The target was a dihydroneopterin aldolase/epimerase domain-containing protein from an Alphaproteobacteria bacterium, and the binder was a nanobody (VHH). The site comprised a helical surface, neighboring strands and the target's N-terminal segment.

Target sequence: MSESSPNSVERRNLISAHANTSMAVDFVTTFSGQISHSNGPEIATIKIDVRYVPDKLVMDMTPLPDYLMRLNDLAHYPLEKLAGVILEDLSNELVPRWLHVTAAIGDSANPICHSVSFEDRQPNWDNPTLLARLTSI

Starting nanobody sequence: QVQLQESGGGLVQAGGSLRLSCAASGSISSRYGMTWYRQAPGKQREWVATMYSLGFTEYASSVEGRFTLSRDNAKNTVYLQMNSLKPEDTAVYYCNLWQAGTDYWGQGTQVTVSS

Backbone model:
């Protein structure tokens, strides 16, 4: 096996899904996780929040911890790139009607908090009433 | 159903340049990532470069600094600009897109770099 294989192949294999049995309605699925990067005596925690409206597929949650563990390999990325990678992984694997990914670093103990959010949706889908009701995570 | 079409391969002298194209069509998301792989005779397929859906790029160490990805969103096409080509870059180059559990591949385009 070549040593030049891309991390994305192994990462996307850790995302599995099952058929959406409620395709007639739009509903929002939300999950949160975090990844940790230890560099010497300090641990950096990146919080990841995801919301999506399923189309044909709903993500299986059992492999999610393994996916998050693999994301630790990317914890040194600029936060914008990391959030973009997660958006791409989930958009490609789930093909959702709507997807929102947030990655954030920092808490009340830090002088700087930094977050990045990305959104994607299918071209012919809109549900402004649903989106207007979304709360902060 | 996604269709990928590579083009731009050919024969070139060492130190020369080529630009490969990967045009995507069919049922793709509004934004998509694209990955280039290559396979030389008798070797395993190796990763070359990835264009993420939001425009970030990654390159294999063997090509970083020599190859550059770009995108034309109006044409749904990703380009791989290959400069300072070496004989070891000789391979069939494939573009790849993964969507909903399915790998989509183009047919490949031959790149031959003579010394």
């Amino acid at each position: 096996m070549s040593e030049s294989s891309p991390n994305s192949v192994e990462r996307r294999n850790l995302i599995s899904a099952h058929a959406n049995t409620s395709m007639a309605v739009d509903f929002v699925t939300t999950f949160s996780g975090q990844i940790s990067h230890s560099n010497g005596p300090e641990i950096a925690t990146i919080k990841i929040d995801v919301r999506y409206v399923p189309d044909k597929l709903v993500m299986d949650m059992t492999p999610l911890p393994d996916y998050l563990m693999r994301l630790n390999d990317l914890a040194h990325y600029p936060l914008e790139k990391l959030a973009g990678v997660i958006l791409e992984d989930l958009s490609n694997e789930l093909v959702p009607r709507w997807l929102h990914v947030t990655a954030a670093i920092g808490d009340s103990a830090n002088p700087i908090c930094h977050s990045v959010s990305f959104e994607d949706r299918q071209p012919n889908w809109d549900n402004p009433t649903l989106l207007a009701r979304l709360t902060s995570i | 159903q996604v269709q990928l079409q590579e083009s731009g391969g050919g024969l070139v002298q060492a130190g020369g340049s080529l630009r490969l194209s990967c045009a995507a069509s069919g049922s793709i998301s509004s934004r998509y990532g694209m990955t280039w792989y290559r396979q030389a005779p008798g070797k395993q397929r190796e990763w070359v470069a990835t264009m993420y859906s939001l425009g970030f790029t990654e390159y294999a160490s063997s090509v970083e600094g020599r190859f550059t990805l770009s995108r034309d969103n109006a044409k749904n096409t990703v380009y791989l600009q290959m400069n300072s080509l070496k004989p070891e870059d000789t391979a069939v180059y494939y573009c790849n897109l993964w969507q909903a559990g399915t790998d989509y591949w183009g047919q490949g385009t031959q790149v031959t770099v003579s010394s």

All structures and binding outcomes were computed rather than measured, so experiments could disagree. Residues are numbered sequentially along each chain, without an antibody numbering scheme.

In the starting model, the binder's CDR2 lay against target residues from Y77 to E88 and reached F118. CDR1 met target D120, CDR3 met R12, N92 and E93, and the framework covered S4 to P6. Each variant was built on and compared with the running best, initially this design.

## Variant 1: Y52N

Binder Y52, in CDR2, rested against target V85 and E88. Y52N was predicted to lower affinity sharply. No reliable pose emerged, but a small, polar asparagine probably could not replace the ring's cover of the hydrophobic V85.

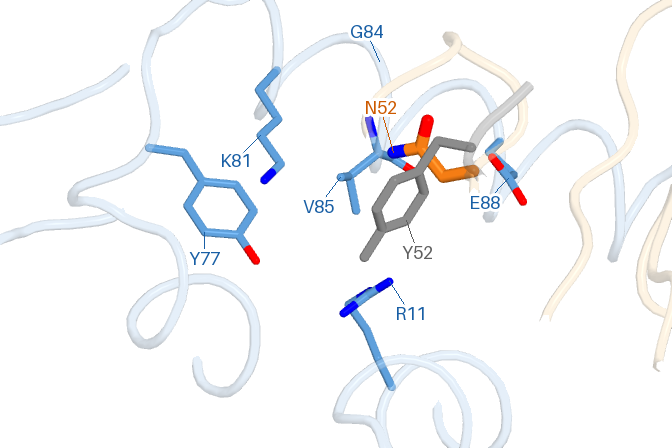
Y52N overlaid on the earlier pose near target V85 and E88, with the old side chain gray, the new one orange and target residues blue. These views use one predicted model apiece and draw its polar contacts as dashes; the discussion ignores those that don't recur across predictions.

## Variant 2: S53E

Binder S53, also in CDR2, lay against target E88 and hydrogen-bonded to it through the backbone. With S53E introduced, the computed verdict was severe impairment. The binder could not be placed with confidence; repulsion between the new carboxylate and E88 was a plausible cause.

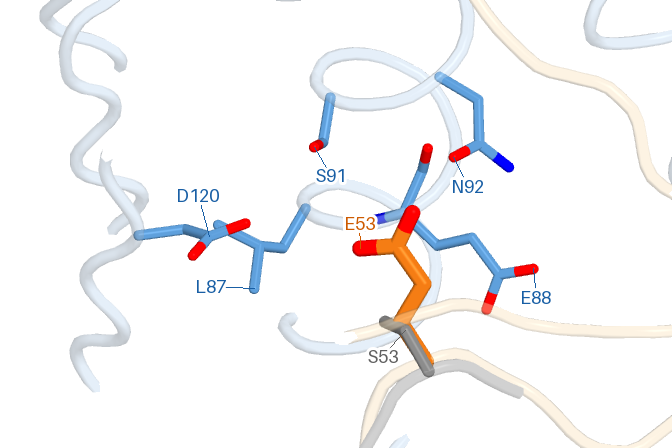
S53E overlaid on the earlier pose near target E88, N92 and D120.

## Variant 3: E58Y

Binder E58 in CDR2 formed a hydrogen bond with target Y77. The E58Y variant was predicted to associate far less readily than the running best. Its pose was uncertain, but a bulky, neutral ring may have suited the area around target Y77 and the positive K81 less well than a carboxylate.

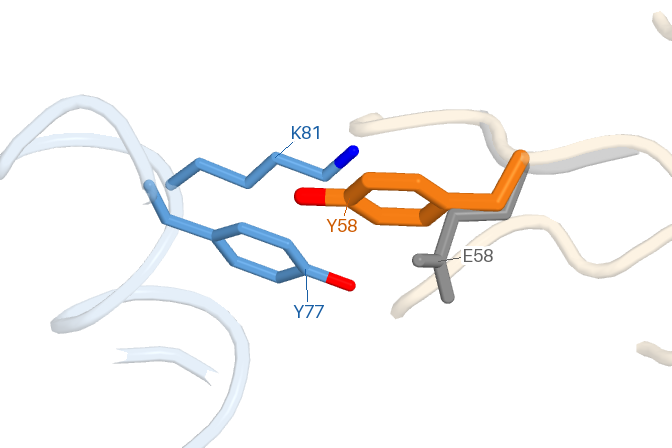
E58Y overlaid on the earlier pose beside target Y77 and K81.

## Variant 4: R31K+D103W

Binder R31 in CDR1 formed a salt bridge with target D120, while D103 in CDR3 had no consistent partner. Predicted binding under R31K+D103W was impaired, and no dependable pose was found. Lysine kept the charge but may have lacked arginine's reach, although the added tryptophan could equally have been responsible.

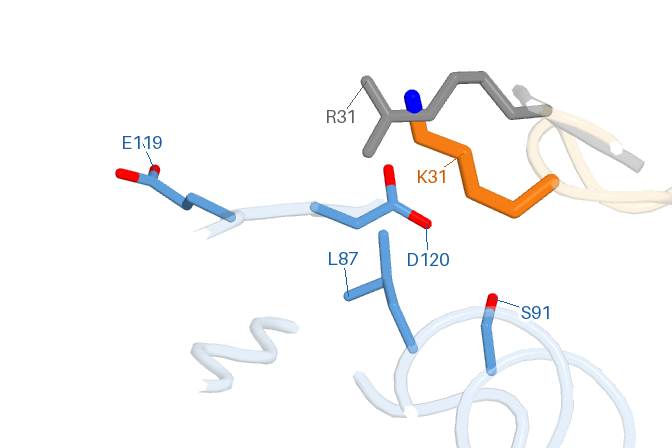
R31K near target E119 and D120.

## Variant 5: Y52D+L54F+G101A

Binder Y52 covered target V85 and E88, L54 sat against G84, L87 and F118, and G101 in CDR3 grazed E93. Y52D+L54F+G101A was expected to be highly detrimental to binding. The contacts could not be established. As with Y52N, losing the ring may have been costly, here with an acid added beside E88, but no mutation was isolated.

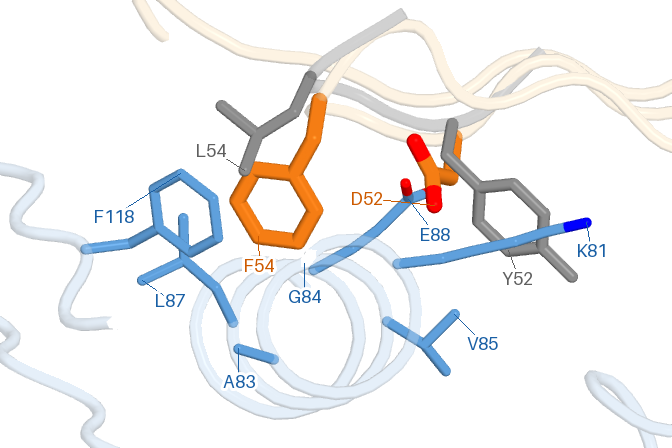
Y52D and L54F overlaid on the earlier pose near target V85, L87, E88 and F118.

## Variant 6: S30E+A100S

Binder S30 in CDR1 lightly brushed target D120, R121 and P123, and A100 in CDR3 shared a backbone-to-backbone hydrogen bond with N92. S30E+A100S was modelled as affinity-lowering. No trustworthy pose resulted, so repulsion between the new glutamate and D120 remained only one possible explanation.

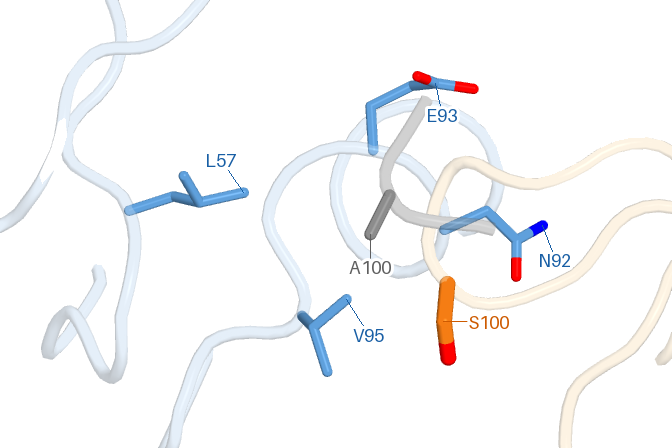
A100S near target N92, E93 and V95.

## Variant 7: W98R

Binder W98 in CDR3 lay against target R12 and E93 and hydrogen-bonded to the latter. With W98R introduced, the predicted verdict was improvement, and this variant became the running best.

R98 kept both neighbors, formed a salt bridge with E93 and hydrogen-bonded to target N13. Binder G33 also gained a backbone hydrogen bond to target E88. Pairing with the acidic E93 probably outweighed the cost of placing a positive charge near R12.

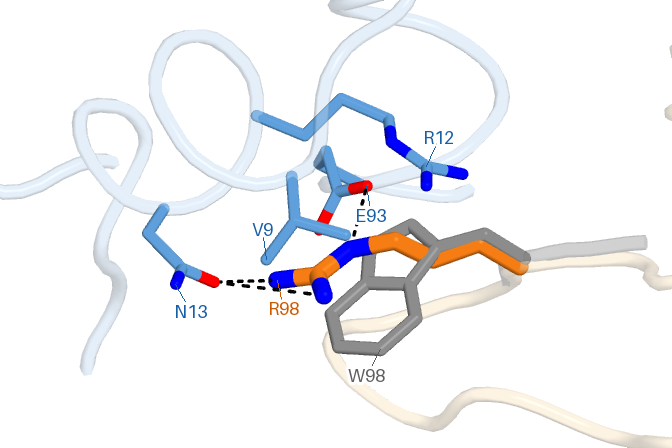
W98R among target R12, N13 and E93.

## Variant 8: L54W+Y59F+A100G

Binder L54 contacted target G84, L87 and F118, Y59 in CDR2 had no stable contact, and A100 bonded to the N92 backbone. The L54W+Y59F+A100G variant was predicted to associate about as readily as the running best and was not kept.

The pose shifted, leaving W54 against target G84 and V85 and G100 only skimming N92 and V95. New framework contacts with target N7 and V9 may have offset losses elsewhere, including the packing of binder R31 against D120.

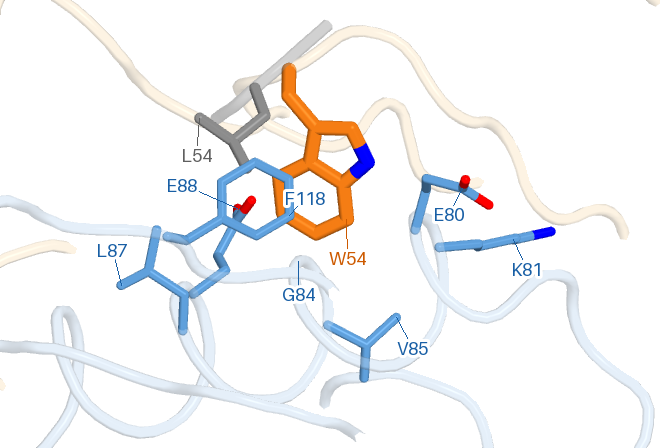
L54W near target G84, V85, L87 and F118.

## Variant 9: S53D+G101T

Binder S53 held target E88 through both backbone and side-chain hydrogen bonds, and the G101 backbone bonded to E93. Computed binding under S53D+G101T was impaired.

D53 kept only the backbone bond, T101 scarcely reached E93, and binder L54 lost target F118. Despite new hydrogen bonds elsewhere, trading a hydroxyl donor for an acid beside E88 probably hurt, in line with S53E, though G101T may have contributed.

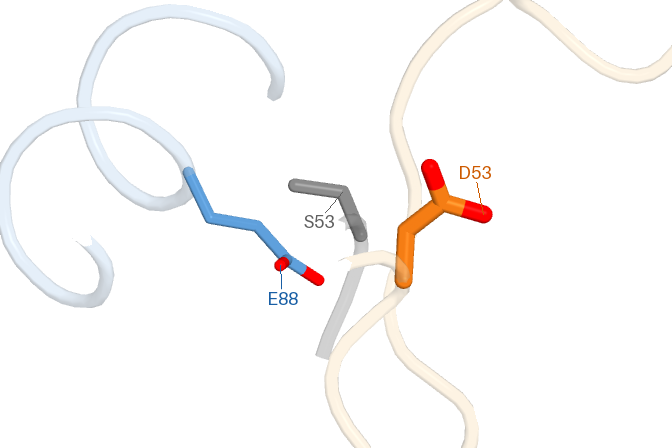
S53D beside target E88.

## Variant 10: G33S+G101R

The backbones of binder G33 in CDR1 and G101 bonded to target E88 and E93, respectively. G33S+G101R was predicted to be roughly neutral for binding and was not adopted.

In a shifted pose, S33 hydrogen-bonded to target R12 and R101 formed a salt bridge with E93. Binder R98 lost its bond to N13 and its packing against E93, so gains and losses may have cancelled.

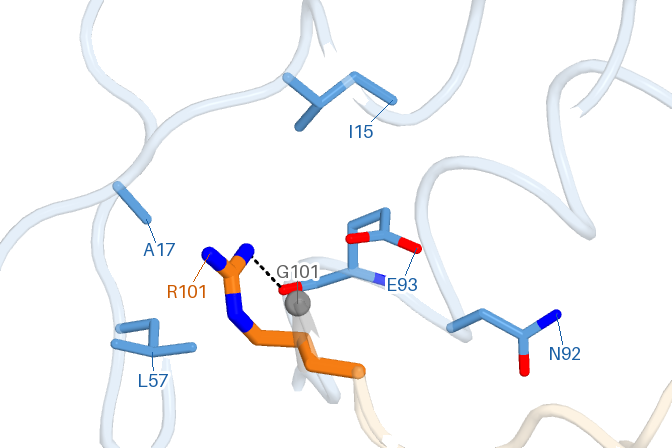
G101R near target I15, N92 and E93.

## Variant 11: Y52F+L54M

Binder Y52 lay on target V85 and E88, and L54 on G84, L87 and F118. Y52F+L54M was modelled as affinity-preserving, leaving the running best unchanged.

F52 retained both partners and added target P6 and N7, while M54 kept L87 and F118. Set against the asparagine and aspartate results, this suggested that the ring at position 52 mattered more than its hydroxyl.

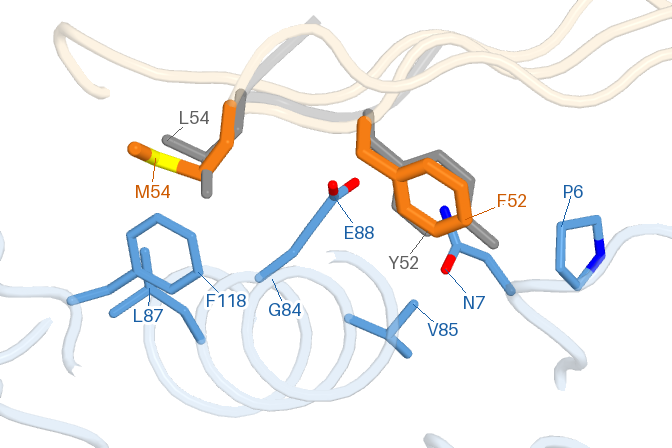
Y52F and L54M near target P6, V85, L87 and F118.

## Variant 12: Y32I+S53D+F56L

Binder Y32 in CDR1 made marginal contact with target E88 and N92, S53 bonded to E88, and F56 in CDR2 leaned on E80 and K81. With Y32I+S53D+F56L introduced, the computed verdict was impairment. The pose was unresolved. An acid at position 53 was again suspect, but removing two aromatic rings could also have mattered.

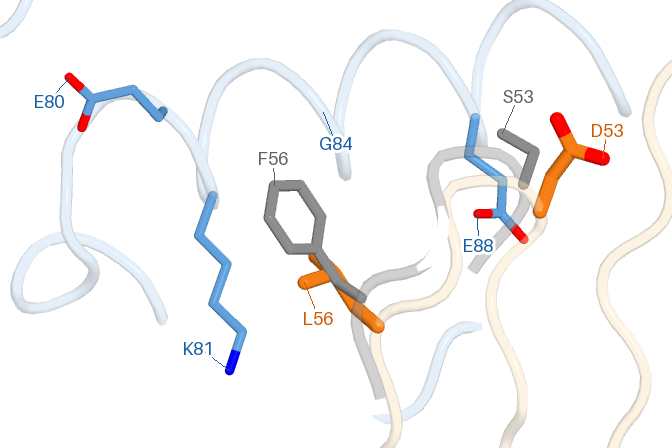
S53D and F56L near target E80, K81 and E88.

## Variant 13: A100G

Binder A100 was hydrogen-bonded to target N92, backbone to backbone. The A100G variant was expected to associate about as readily as the running best and was set aside. G100 kept that bond, although binder G101 lost its bond to E93. The alanine methyl group appeared dispensable, as would suit a main-chain contact.

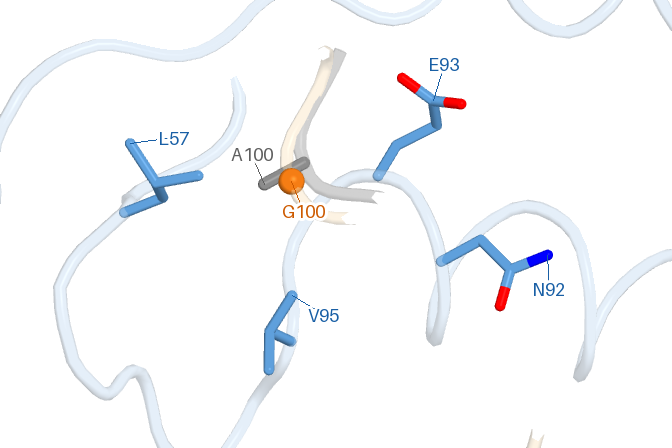
A100G near target N92, E93 and V95.

## Variant 14: Y52F+A100G+G101R

Binder Y52 contacted target V85 and E88, while the A100 and G101 backbones bonded to N92 and E93. Predicted binding under Y52F+A100G+G101R was improved, and all three mutations joined W98R in the running best.

F52 lay against target P6 and V85, G100 kept the N92 bond, and R101 formed a salt bridge with E93 and a hydrogen bond to the I15 backbone. Binder T50 reached P6 and R98 gained a backbone bond to N92, while G33 and E58 lost their hydrogen bonds.

Each mutation had already appeared in a neutral variant, so the gain may have depended on the combination. A flexible glycine perhaps helped the adjacent arginine settle against E93.

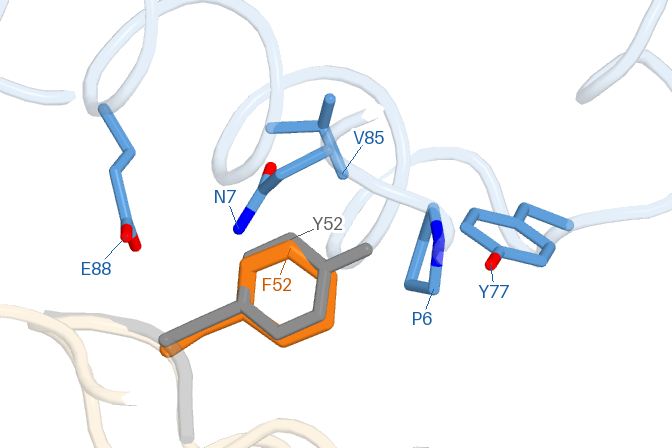
Y52F near target P6, V85 and E88.

## Variant 15: G33R

Binder G33 now only grazed target E88. G33R was predicted to be strongly detrimental to binding, and no credible pose was obtained. Although E88 offered an opposite charge, there was probably too little room for arginine at a position where the small serine had been tolerated alongside G101R.

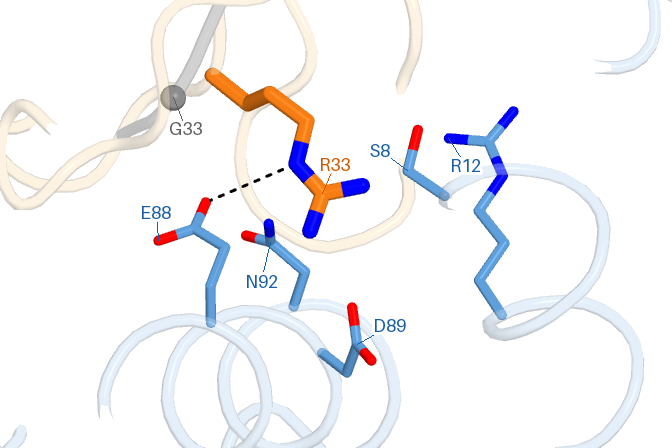
G33R near target R12, E88 and D89.

## Variant 16: M34I+L54M

Binder M34 in CDR1 had no persistent target contact, and L54 rested on target L87 and F118. M34I+L54M was modelled as greatly lowering affinity.

I34 likewise had no steady partner, and M54 added target G84. However, the pose moved, and binder T50 and F52 both lost their packing against target P6. Because L54M had been tolerated in variant 11, either M34I or the changed background could have explained the loss.

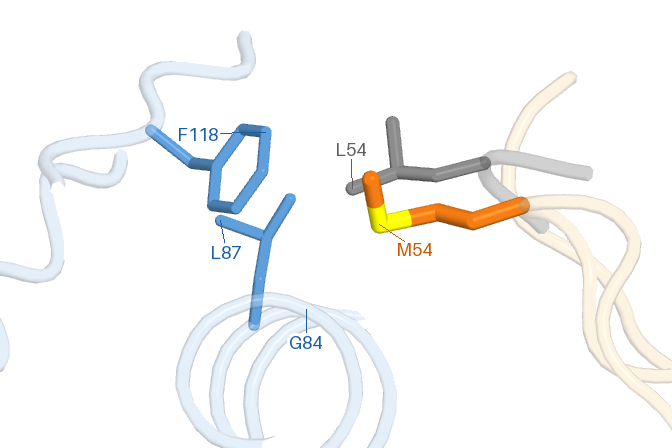
L54M beside target G84, L87 and F118.

## Variant 17: L54V+Y59K

Binder L54 contacted target L87 and F118, while Y59 only brushed E3. With L54V+Y59K introduced, the predicted verdict was improvement, and the variant became the running best.

V54 touched only F118, and K59 had no stable partner. Binder R31 gained a hydrogen bond to the target E119 backbone and T57 a backbone bond to K81, while G100 lost its bond to N92. The shorter valine may have let neighboring residues seat better, but its effect was not separated from that of Y59K.

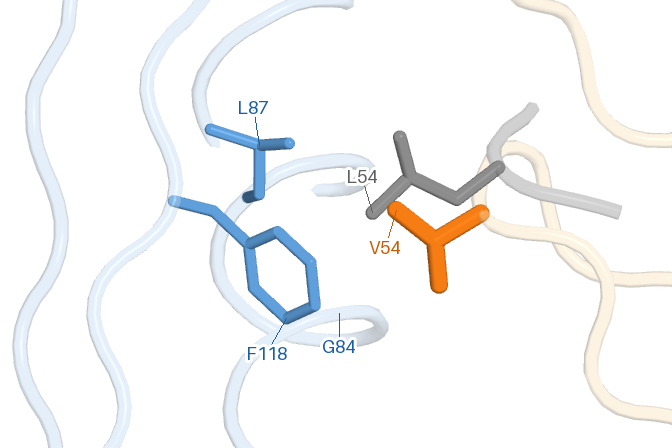
L54V beside target G84, L87 and F118.

## Variant 18: V54M

Binder V54 sat against target F118. The V54M variant was predicted to associate far less readily than the running best.

M54 reached G84 as well as F118, but the binder shifted: R31 lost its bond to target E119, and framework W47 lost E3 and S4. In this background the longer side chain probably disturbed the fit elsewhere. Size alone was an insufficient explanation, since earlier combinations had tolerated methionine and tryptophan here.

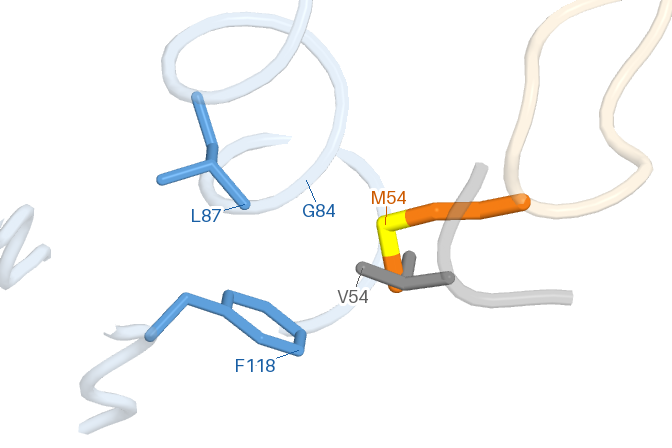
V54M beside target G84, L87 and F118.

## The final design and the target's preferences

The best design overall was variant 17, carrying Y52F+L54V+Y59K+W98R+A100G+G101R. It was predicted to bind far better than the starting nanobody, with moderate confidence in the modelled interface.

Final nanobody sequence: QVQLQESGGGLVQAGGSLRLSCAASGSISSRYGMTWYRQAPGKQREWVATMFSVGFTEKASSVEGRFTLSRDNAKNTVYLQMNSLKPEDTAVYYCNLRQGRTDYWGQGTQVTVSS

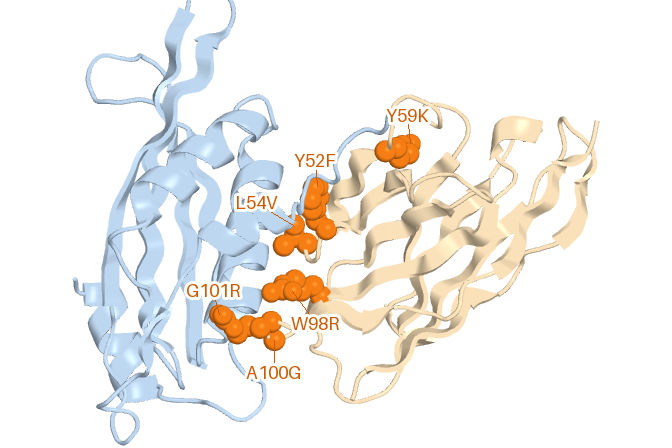
The final complex, with the target pale blue, the binder pale orange and side chains that differ from the start as orange spheres.

In CDR2, the predictions favored an aromatic ring at binder position 52, against target P6 and V85, and a small hydrogen-bond donor, serine, at 53 facing E88. Position 54 suited a hydrophobic residue against F118, with compact valine strongly preferred to methionine in the final background. Binder F56 lay on target E80 and K81, E58 formed a salt bridge with K81, and W47, T50 and S61 held the target's N-terminal segment.

In CDR3, the predictions favored arginine at 98, paired with target E93, and, as part of a combination, glycine at 100 and a second arginine at 101 near N92 and E93. The unchanged binder residues D103 and R31 supplied a salt bridge with target R12 and a hydrogen bond to the E119 backbone, respectively.

The predictions disfavored small polar residues at binder position 52, acids at 53, tyrosine at 58 and arginine at 33. They also argued against gaining a local contact at position 54 at the expense of the binder's hold on the target's N-terminal segment.